The target was the addiction module toxin RelE from bacteria, a member of a family that forms the toxic half of toxin-antitoxin pairs. The binder was a 92-residue minibinder.

Target sequence: MAKALTVDPAVLRRLRESPKPEKIECLLALCELIEGFGRPHIHSGLGIRKLGNRLFECRAGLALRFVFLDRPDDLFVSFLGNHDEIKALLRSRKYR

Starting design: MELKEIKKILEEEGIKFSPSKKGDVAALEKAIEEIVEENGLKLSDFPLEVFVEDDKIIAGILQLKNGKVLPFKRNKSLDEIIEKVIKFIKES

The predicted pose of the binder on its target:
């Protein structure tokens, strides 16, 4: 494990409230993220995209995506949402 | 704590390396939570969730109070999940 994974409580809450199939896809994506981020040949299936300075997204099933920050001491997963929710999030300038 | 100590605790709880029953899953969850706390780490309000289908763990997540998490998936065996938990504890 190259870097610790920390998840925002709001993201964890959404995961707990999600239907089982969606929750499982999200957990599998987090597993892939831990193993693949920073290792270019491993994370090809995650669809990792850079959104800004140290800010990234990756797929979590067909409809959802995680937004995460590459911080010095961890990967911080700050948001879970669909395409439209992430577009709205990025316009909010919280992640400038 | 080493893998053989974890296996011994699991055997004493009646767990075999095939989590096919709710009782076996609950005993695994309890054993992992005890090991995490014995190593001075604090668990969240929802410390461990494990999903089982067809007598196999398909996914799970261990959550510490400080927000650190260890997601895990069905790879090959219970041993691999336990080894990941031990490594997570040592690195935390």
């Amino acid at each position: 494990m190259a870097k610790a994974l920390t998840v925002d409580p709001a993201v964890l809450r959404r995961l707990r409230e999600s239907p089982k199939p969606e929750k499982i896809e999200c957990l599998l994506a987090l597993c892939e993220l831990i193993e693949g981020f920073g290792r270019p040949h491993i994370h090809s299936g995650l669809g990792i995209r850079k959104l800004g300075n140290r800010l990234f997204e990756c797929r979590a099933g067909l409809a959802l995506r995680f937004v995460f920050l590459d911080r010095p001491d961890d990967l911080f997963v700050s948001f879970l949402g669909n395409h439209d929710e992430i577009k709205a999030l990025l316009r909010s300038r919280k992640y400038r | 704590m080493e893998l053989k100590e974890i296996k011994k605790i699991l055997e004493e709880e009646g767990i075999k390396f095939s989590p096919s029953k709710k009782g076996d899953v609950a005993a695994l969850e309890k054993a992992i939570e005890e090991i995490v706390e014995e190593n001075g780490l604090k668990l969240s309000d929802f410390p461990l969730e494990v999903f089982v289908e067809d007598d196999k763990i398909i996914a799970g997540i261990l959550q510490l109070k400080n927000g650190k998490v260890l997601p895990f998936k069905r790879n090959k065996s219970l041993d691999e999940i336990i080894e990941k938990v031990i490594k997570f504890i040592k690195e935390s």

Every structure here was modelled, and every verdict on binding is a prediction drawn from a computed score of that modelled interface; nothing was measured.

The starting design laid a three-stranded sheet against the target's helices and one of its strands. On binder strand 1, Phe51 covered the target's Lys20, Lys23, Ile24 and Leu27, while Glu49 formed a salt bridge with target Lys23. On strand 2, binder Ile58, Ala59, Ile61 and Gln63 lined the same helical face, from target Ile24 to Leu12. Strand 3 ran beside the target's strand: binder Val69 paired backbone to backbone with target Leu5, and the neighboring loop residue Gly67 did the same with target Val7. Binder Pro71 and Lys73 reached target Leu28, Leu30 and Cys31. This design was the first incumbent.

## Mutant 1: p.Val69Pro with p.Pro71Val

Both mutations fell on binder strand 3. Val69 made a backbone hydrogen bond to target Leu5 and packed against target Leu5 and Val7. Pro71 packed against target Leu5, Leu30, Cys31 and Ile34.

The mutant was predicted to bind far more weakly, and the incumbent stayed. The model gave no trustworthy pose, so the new contacts could not be read. Proline's rigid ring may have disturbed the strand at position 69, but the pair was not separated.

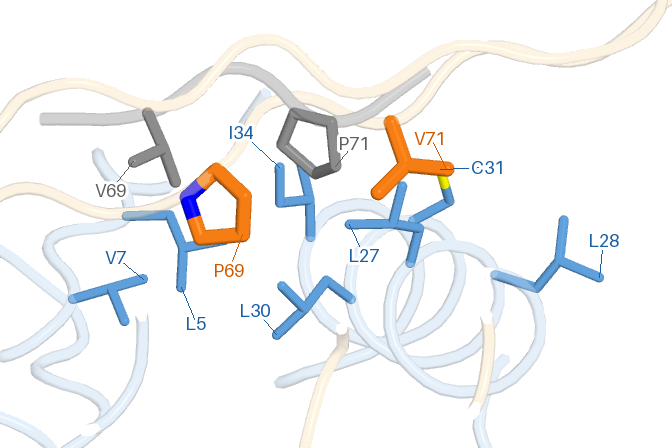
Close-up of p.Val69Pro and p.Pro71Val laid onto the earlier pose, near target Leu5, Val7, Leu30 and Cys31; old side chains are gray, new ones orange and target residues blue. These views use one predicted model apiece and draw its polar contacts as dashes; the text goes by what most predictions agree on, which may be fewer bonds.

## Mutant 2: p.Gly67Asn with p.Pro71Val

Binder Gly67, in the loop before strand 3, held target Val7 through a backbone hydrogen bond. Pro71 was again the hydrophobic contact to target Leu5, Leu30, Cys31 and Ile34.

The calculation favored this pair, which became the new incumbent. Asn67 kept the backbone bond and added packing on target Pro9. Val71 still covered target Leu5, Leu30 and Cys31, though not Ile34, and the salt bridge from binder Lys84 to target Glu35 was lost. The added contact at Pro9 may have helped, but credit belongs to the pair. Valine at 71 was evidently compatible with a good prediction, at least beside Asn67.

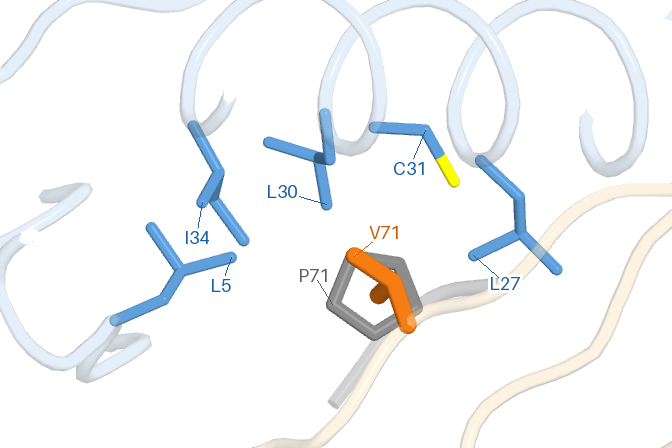
Close-up of p.Pro71Val with target Leu5, Leu27, Leu30, Cys31 and Ile34.

## Mutant 3: p.Val69Leu

Binder Val69 still paired with target Leu5 through its backbone and rested its side chain on target Leu5 and Val7. The mutation kept the residue hydrophobic but made it larger.

By the score the mutant was greatly inferior, and the incumbent was kept. No reliable pose emerged. The likely reason is size: the space beside target Leu5 and Val7 may not have accommodated the longer side chain.

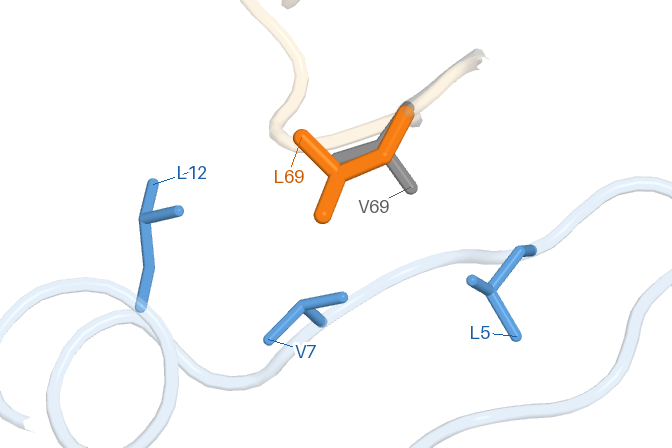
Close-up of p.Val69Leu with target Leu5, Val7 and Leu12.

## Mutant 4: p.Ile61Phe with p.Gln63Leu

Both sites lay on binder strand 2. Ile61 packed on target Leu27, and Gln63 packed on target Leu12.

This was a much poorer predicted binder, so neither mutation was carried forward. The modelled pose was too uncertain to show what replaced the old contacts. Phenylalanine's bulk at 61 and the lost polarity at 63 are both plausible causes, and this mutant could not tell them apart.

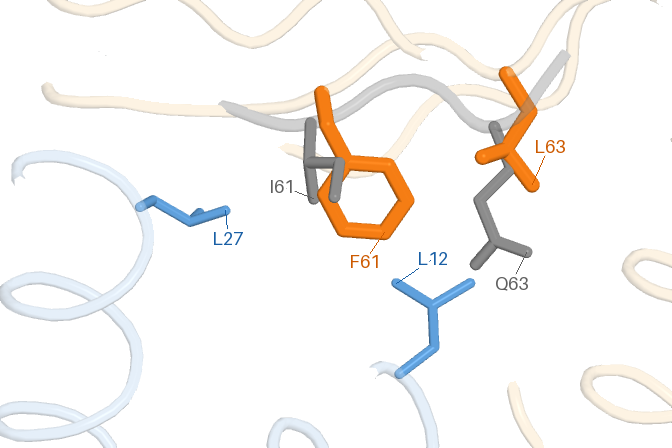
Close-up of p.Ile61Phe and p.Gln63Leu with target Leu12 and Leu27.

## Mutant 5: p.Phe51Leu

Phe51, on binder strand 1, had the broadest side-chain contact in the interface, touching target Lys20, Lys23, Ile24 and Leu27.

The mutation was predicted to weaken binding greatly, and Phe51 remained. Without a dependable pose, the new contacts were unknown. Leucine is hydrophobic too, but it is smaller and lacks the aromatic ring, so it probably covered less of this mixed lysine and hydrophobic surface.

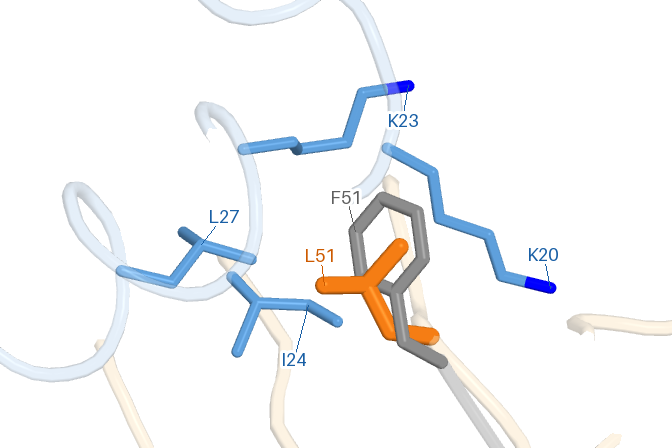
Close-up of p.Phe51Leu with target Lys20, Lys23, Ile24 and Leu27.

## Mutant 6: p.Ile61Leu with p.Lys76Leu

Binder Ile61 packed on target Leu27. Lys76, in a loop, sat at the edge of the interface with only a marginal approach to target Glu35.

The calculation strongly disfavored the pair, leaving the incumbent in place. Again the pose was not confident. Losing a positive charge near target Glu35 may have contributed, but the change at 61 was not excluded.

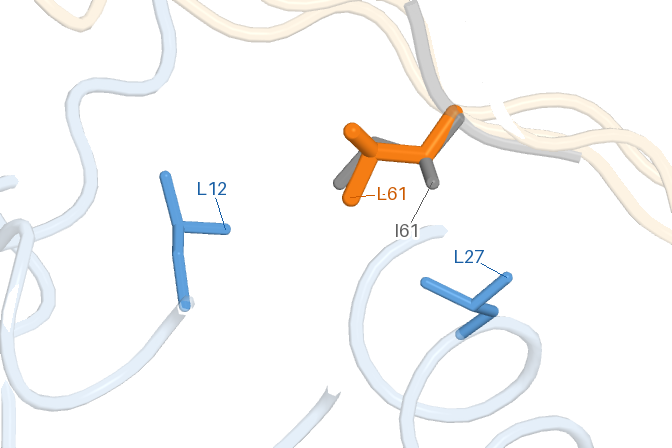
Close-up of p.Ile61Leu with target Leu12 and Leu27.

## Mutant 7: p.Phe72Leu with p.Lys76Phe

Binder Phe72, on strand 3, made slight contact with target Cys31. Lys76 was the same loop residue near target Glu35.

The mutant was predicted to bind far more weakly, and the incumbent stood. Leu72 kept the slight touch on Cys31, while Phe76 had no lasting target contact. Elsewhere, binder Phe46 gained packing on target Leu12 and Arg16, and the Gln63 side chain gained a hydrogen bond to the backbone of target Val7. Against that, Val71 lost target Leu5 and Leu30, and Lys73 lost target Leu28. The loss of hydrophobic contact along strand 3 may explain the result.

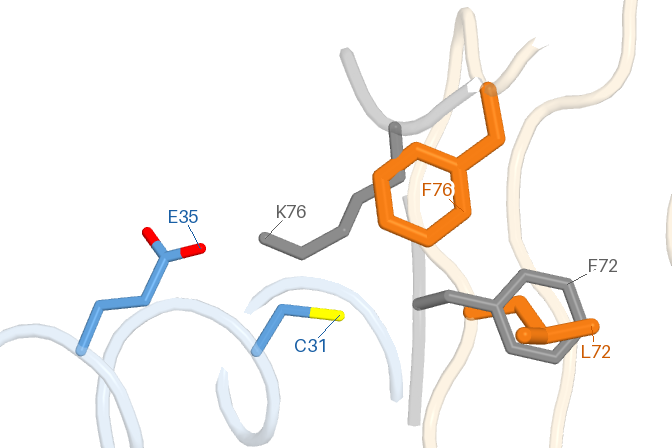
Close-up of p.Phe72Leu and p.Lys76Phe with target Cys31 and Glu35.

## Mutant 8: p.Lys68Tyr

Lys68, on binder strand 3 between Asn67 and Val69, only grazed target Ala4, Leu5 and Thr6.

Tyrosine here made a far poorer predicted binder, and it was dropped. The pose could not be trusted, so its contacts remained unseen. The mutation removed a charge and added an aromatic ring; either might have been poorly suited to this spot.

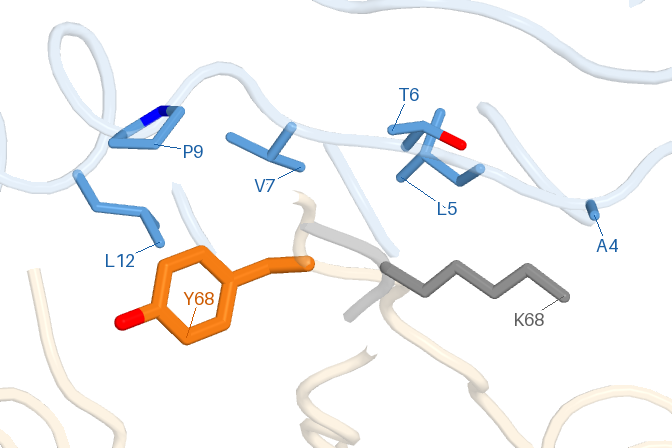
Close-up of p.Lys68Tyr with target Ala4, Leu5, Thr6, Val7, Pro9 and Leu12.

## Mutant 9: p.Ile61Met

This mutation tested binder position 61 alone. Ile61 packed on target Leu27.

The score barely distinguished the mutant from the incumbent, which was retained. Met61 kept target Leu27 and also reached Leu12. Methionine is hydrophobic and of similar size, which probably explains why it was tolerated; the extra contact brought no clear predicted gain.

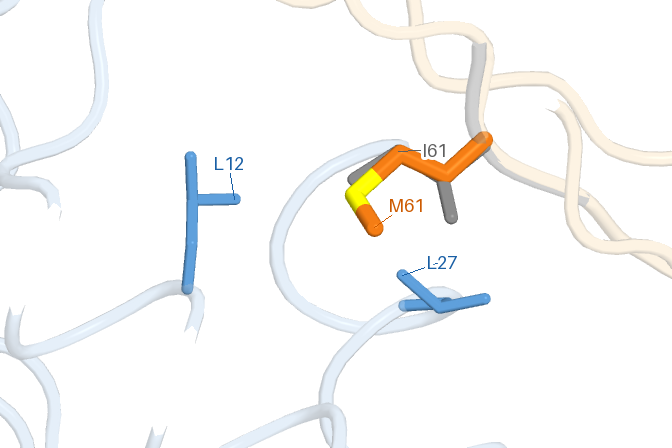
Close-up of p.Ile61Met with target Leu12 and Leu27.

## Mutant 10: p.Phe51Trp

Binder Phe51 was changed again, this time to a larger aromatic residue. The incumbent's ring touched target Lys20, Lys23, Ile24 and Leu27.

The mutant was inferior by a wide margin, and Phe51 stayed. Trp51 held target Lys20, Lys23 and Ile24 but lost Leu27. Binder Glu49 gained packing and a salt bridge with target Arg16, which did not rescue the score. Tryptophan's size may have been the problem: aromaticity alone was not enough.

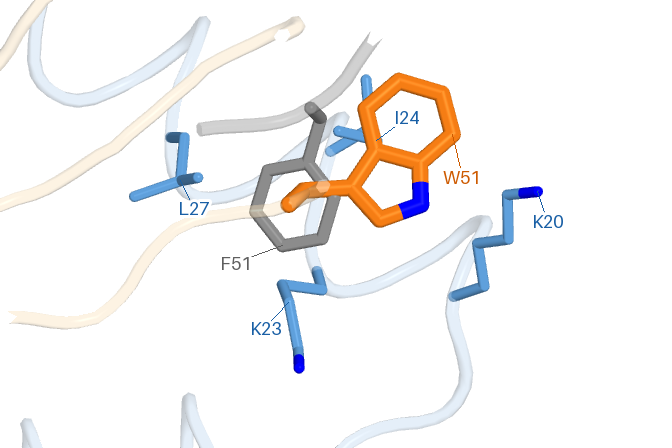
Close-up of p.Phe51Trp with target Lys20, Lys23, Ile24 and Leu27.

## Mutant 11: p.Glu49Asn with p.Asn66Gln

Glu49, on binder strand 1, formed the salt bridge with target Lys23. Asn66, in the loop before strand 3, lay marginally close to target Thr6.

Binding was predicted to weaken greatly, and both old residues were kept. The binder settled in a different pose, where neither new residue held a steady target contact. Asparagine carries no charge, so it could not replace the salt bridge; that loss may have mattered, though p.Asn66Gln was changed too.

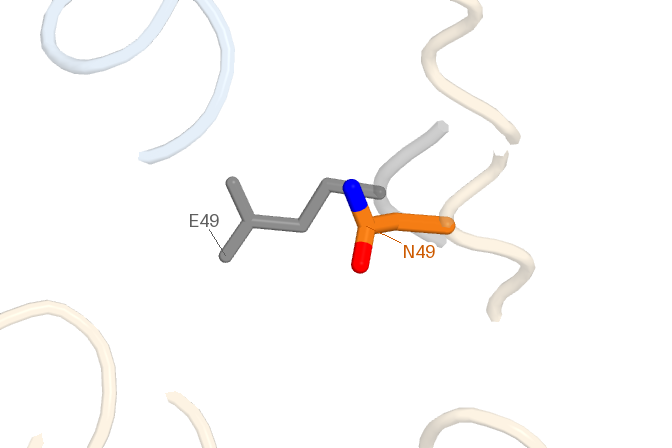
Close-up of p.Glu49Asn, with the old binder laid onto the new pose and no target residue near enough to be drawn.

## Mutant 12: p.Ala59Pro with p.Gln63Asn

On binder strand 2, Ala59 packed on target Leu27 and Gln63 on target Leu12.

The calculation heavily disfavored this pair, and the incumbent was unchanged. No firm pose was available. Proline's rigidity in a strand is a reasonable suspect, while asparagine's shorter side chain may have reached target Leu12 less well.

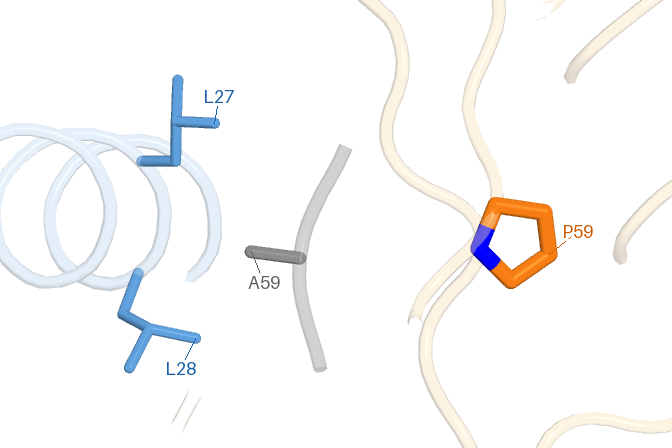
Close-up of p.Ala59Pro laid onto the earlier pose, with target Leu27 and Leu28.

## Mutant 13: p.Glu53Ala with p.Lys73Pro

Glu53, on binder strand 1, had no steady target contact. Lys73, on strand 3, packed on target Leu28 and Cys31 and formed salt bridges with target Glu32 and Glu35.

The result was a far weaker predicted binder, and neither mutation was kept. The new pose was unreliable. Proline has no charge with which to answer the two target glutamates, a likely cost, although the contribution of p.Glu53Ala was not isolated.

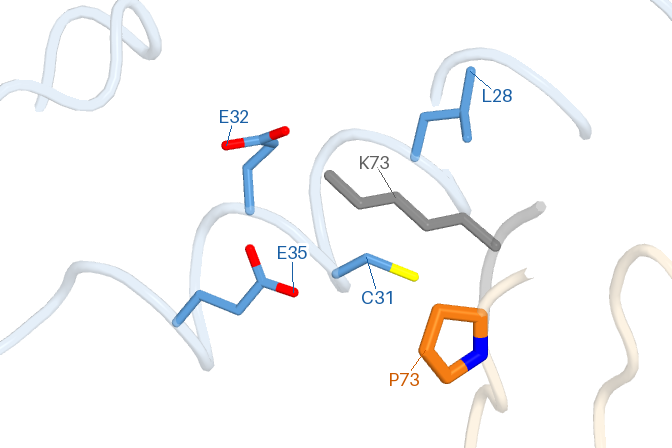
Close-up of p.Lys73Pro laid onto the earlier pose, with target Leu28, Cys31, Glu32 and Glu35.

## Mutant 14: p.Glu53Leu

Here binder Glu53, which had no steady target contact, was changed alone.

By the score this mutant was much inferior, so Glu53 stayed. Leu53 made no steady contact either. Other binder residues gained packing: Ile6 on target Leu28, Leu10 on target Ile24 and Val69 on target Leu12. These contacts do not explain the drop.

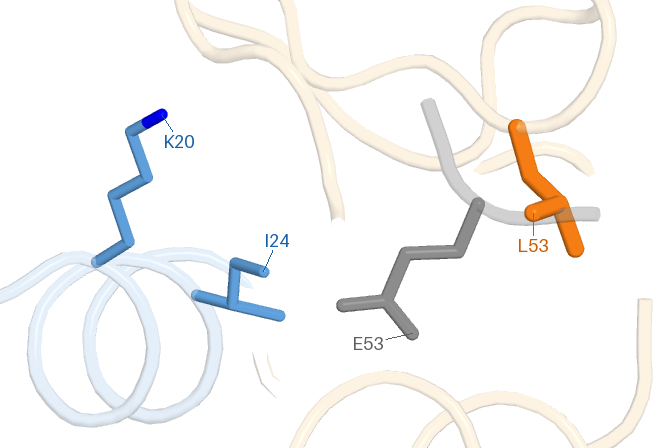
Close-up of p.Glu53Leu with target Lys20 and Ile24.

## Mutant 15: p.Val52Glu with p.Val71Ile

Val52, on binder strand 1, came only marginally near target Lys20. Val71 packed on target Leu5, Leu30 and Cys31.

The pair was predicted to bind far more weakly, and the incumbent held. With no dependable pose, the cause stayed open. Isoleucine's extra bulk at 71 or a new charge at 52 could have been responsible.

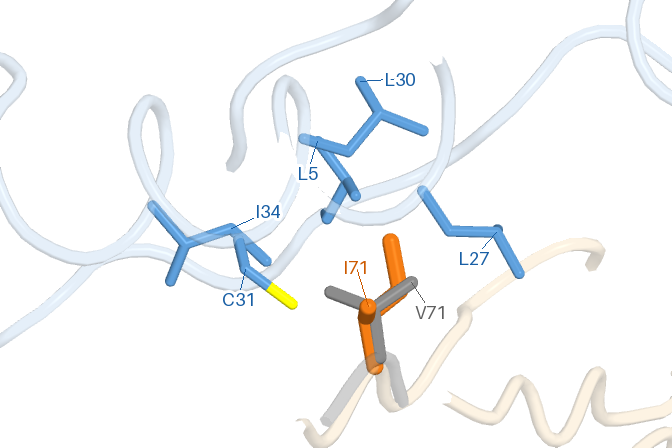
Close-up of p.Val71Ile with target Leu5, Leu27, Leu30, Cys31 and Ile34.

## Mutant 16: p.Gln63Leu with p.Phe72Met

Binder Gln63 packed on target Leu12, and Phe72 lightly touched target Cys31.

This was a far poorer predicted binder, and both mutations were set aside. The pose was again uncertain. Lost polarity at 63 or a lost aromatic ring at 72 might have contributed.

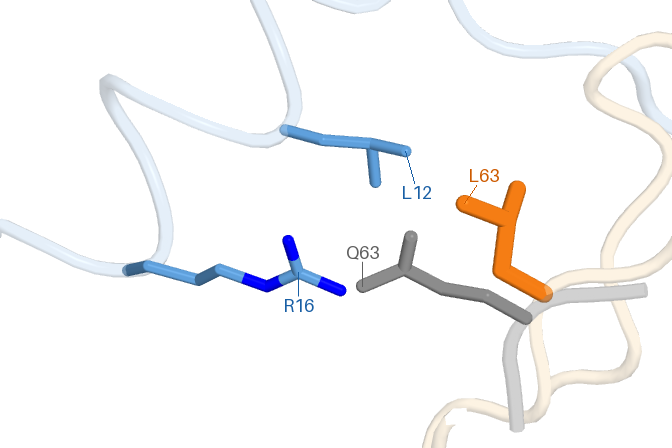
Close-up of p.Gln63Leu with target Leu12 and Arg16.

## Mutant 17: p.Leu70Phe

Leu70 lay on binder strand 3, between two residues that touched the target, but made no steady target contact itself.

The mutation was predicted to strengthen binding, and the mutant replaced the incumbent. Phe70 did not touch the target either, so direct contacts do not explain the gain. The larger aromatic side chain may have supported the binder's own packing.

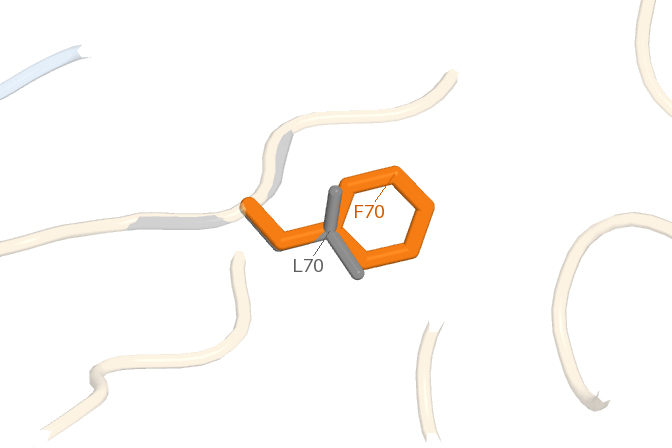
Close-up of p.Leu70Phe, with no target residue near enough to be drawn.

## The final design

The last mutant was the best of the run, carrying p.Gly67Asn, p.Leu70Phe and p.Pro71Val. It was predicted to bind far more tightly than the starting design.

Final design: MELKEIKKILEEEGIKFSPSKKGDVAALEKAIEEIVEENGLKLSDFPLEVFVEDDKIIAGILQLKNNKVFVFKRNKSLDEIIEKVIKFIKES

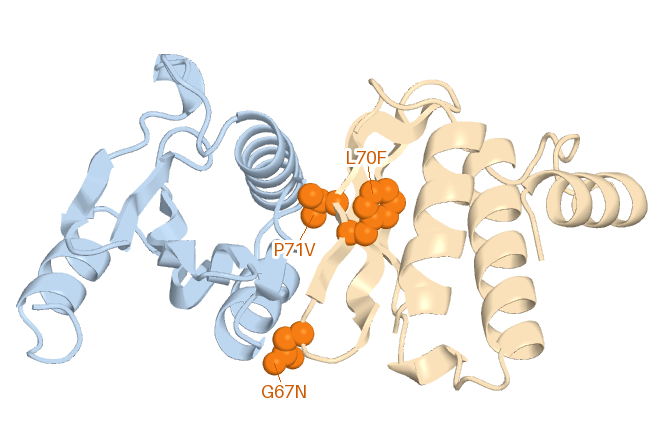
The whole final complex, with the target pale blue, the binder pale orange and the side chains that differ from the start shown as orange spheres.

## What this target wants from a binder

The predictions favored a hydrophobic sheet with charges placed to match the target's own. At binder position 51, phenylalanine suited target Lys20, Lys23, Ile24 and Leu27; leucine and tryptophan each failed alone. Position 69 favored valine beside target Leu5 and Val7. Leucine failed there alone, and proline failed in a pair.

Position 61 accepted isoleucine or methionine against target Leu27, while phenylalanine and leucine failed only in pairs, leaving their own effects unsettled. Glutamine at 63 was never bettered, but leucine and asparagine were tried there only in company. Asparagine at 67 and valine at 71 improved the prediction together, near target Pro9 and the Leu5, Leu30 and Cys31 surface.

For charge, the model kept glutamate at 49 facing target Lys23, and lysine at 73 near target Glu32 and Glu35. Both preferences rest on paired mutations. Lysine at 68 was supported by a single change.

Residues without target contact mattered as well: phenylalanine at 70 helped, and replacing Glu53 with leucine hurt. The predictions therefore advise against changing the bulk of Phe51 or enlarging Val69, and urge caution with proline in the strands and with treating non-contact positions as free.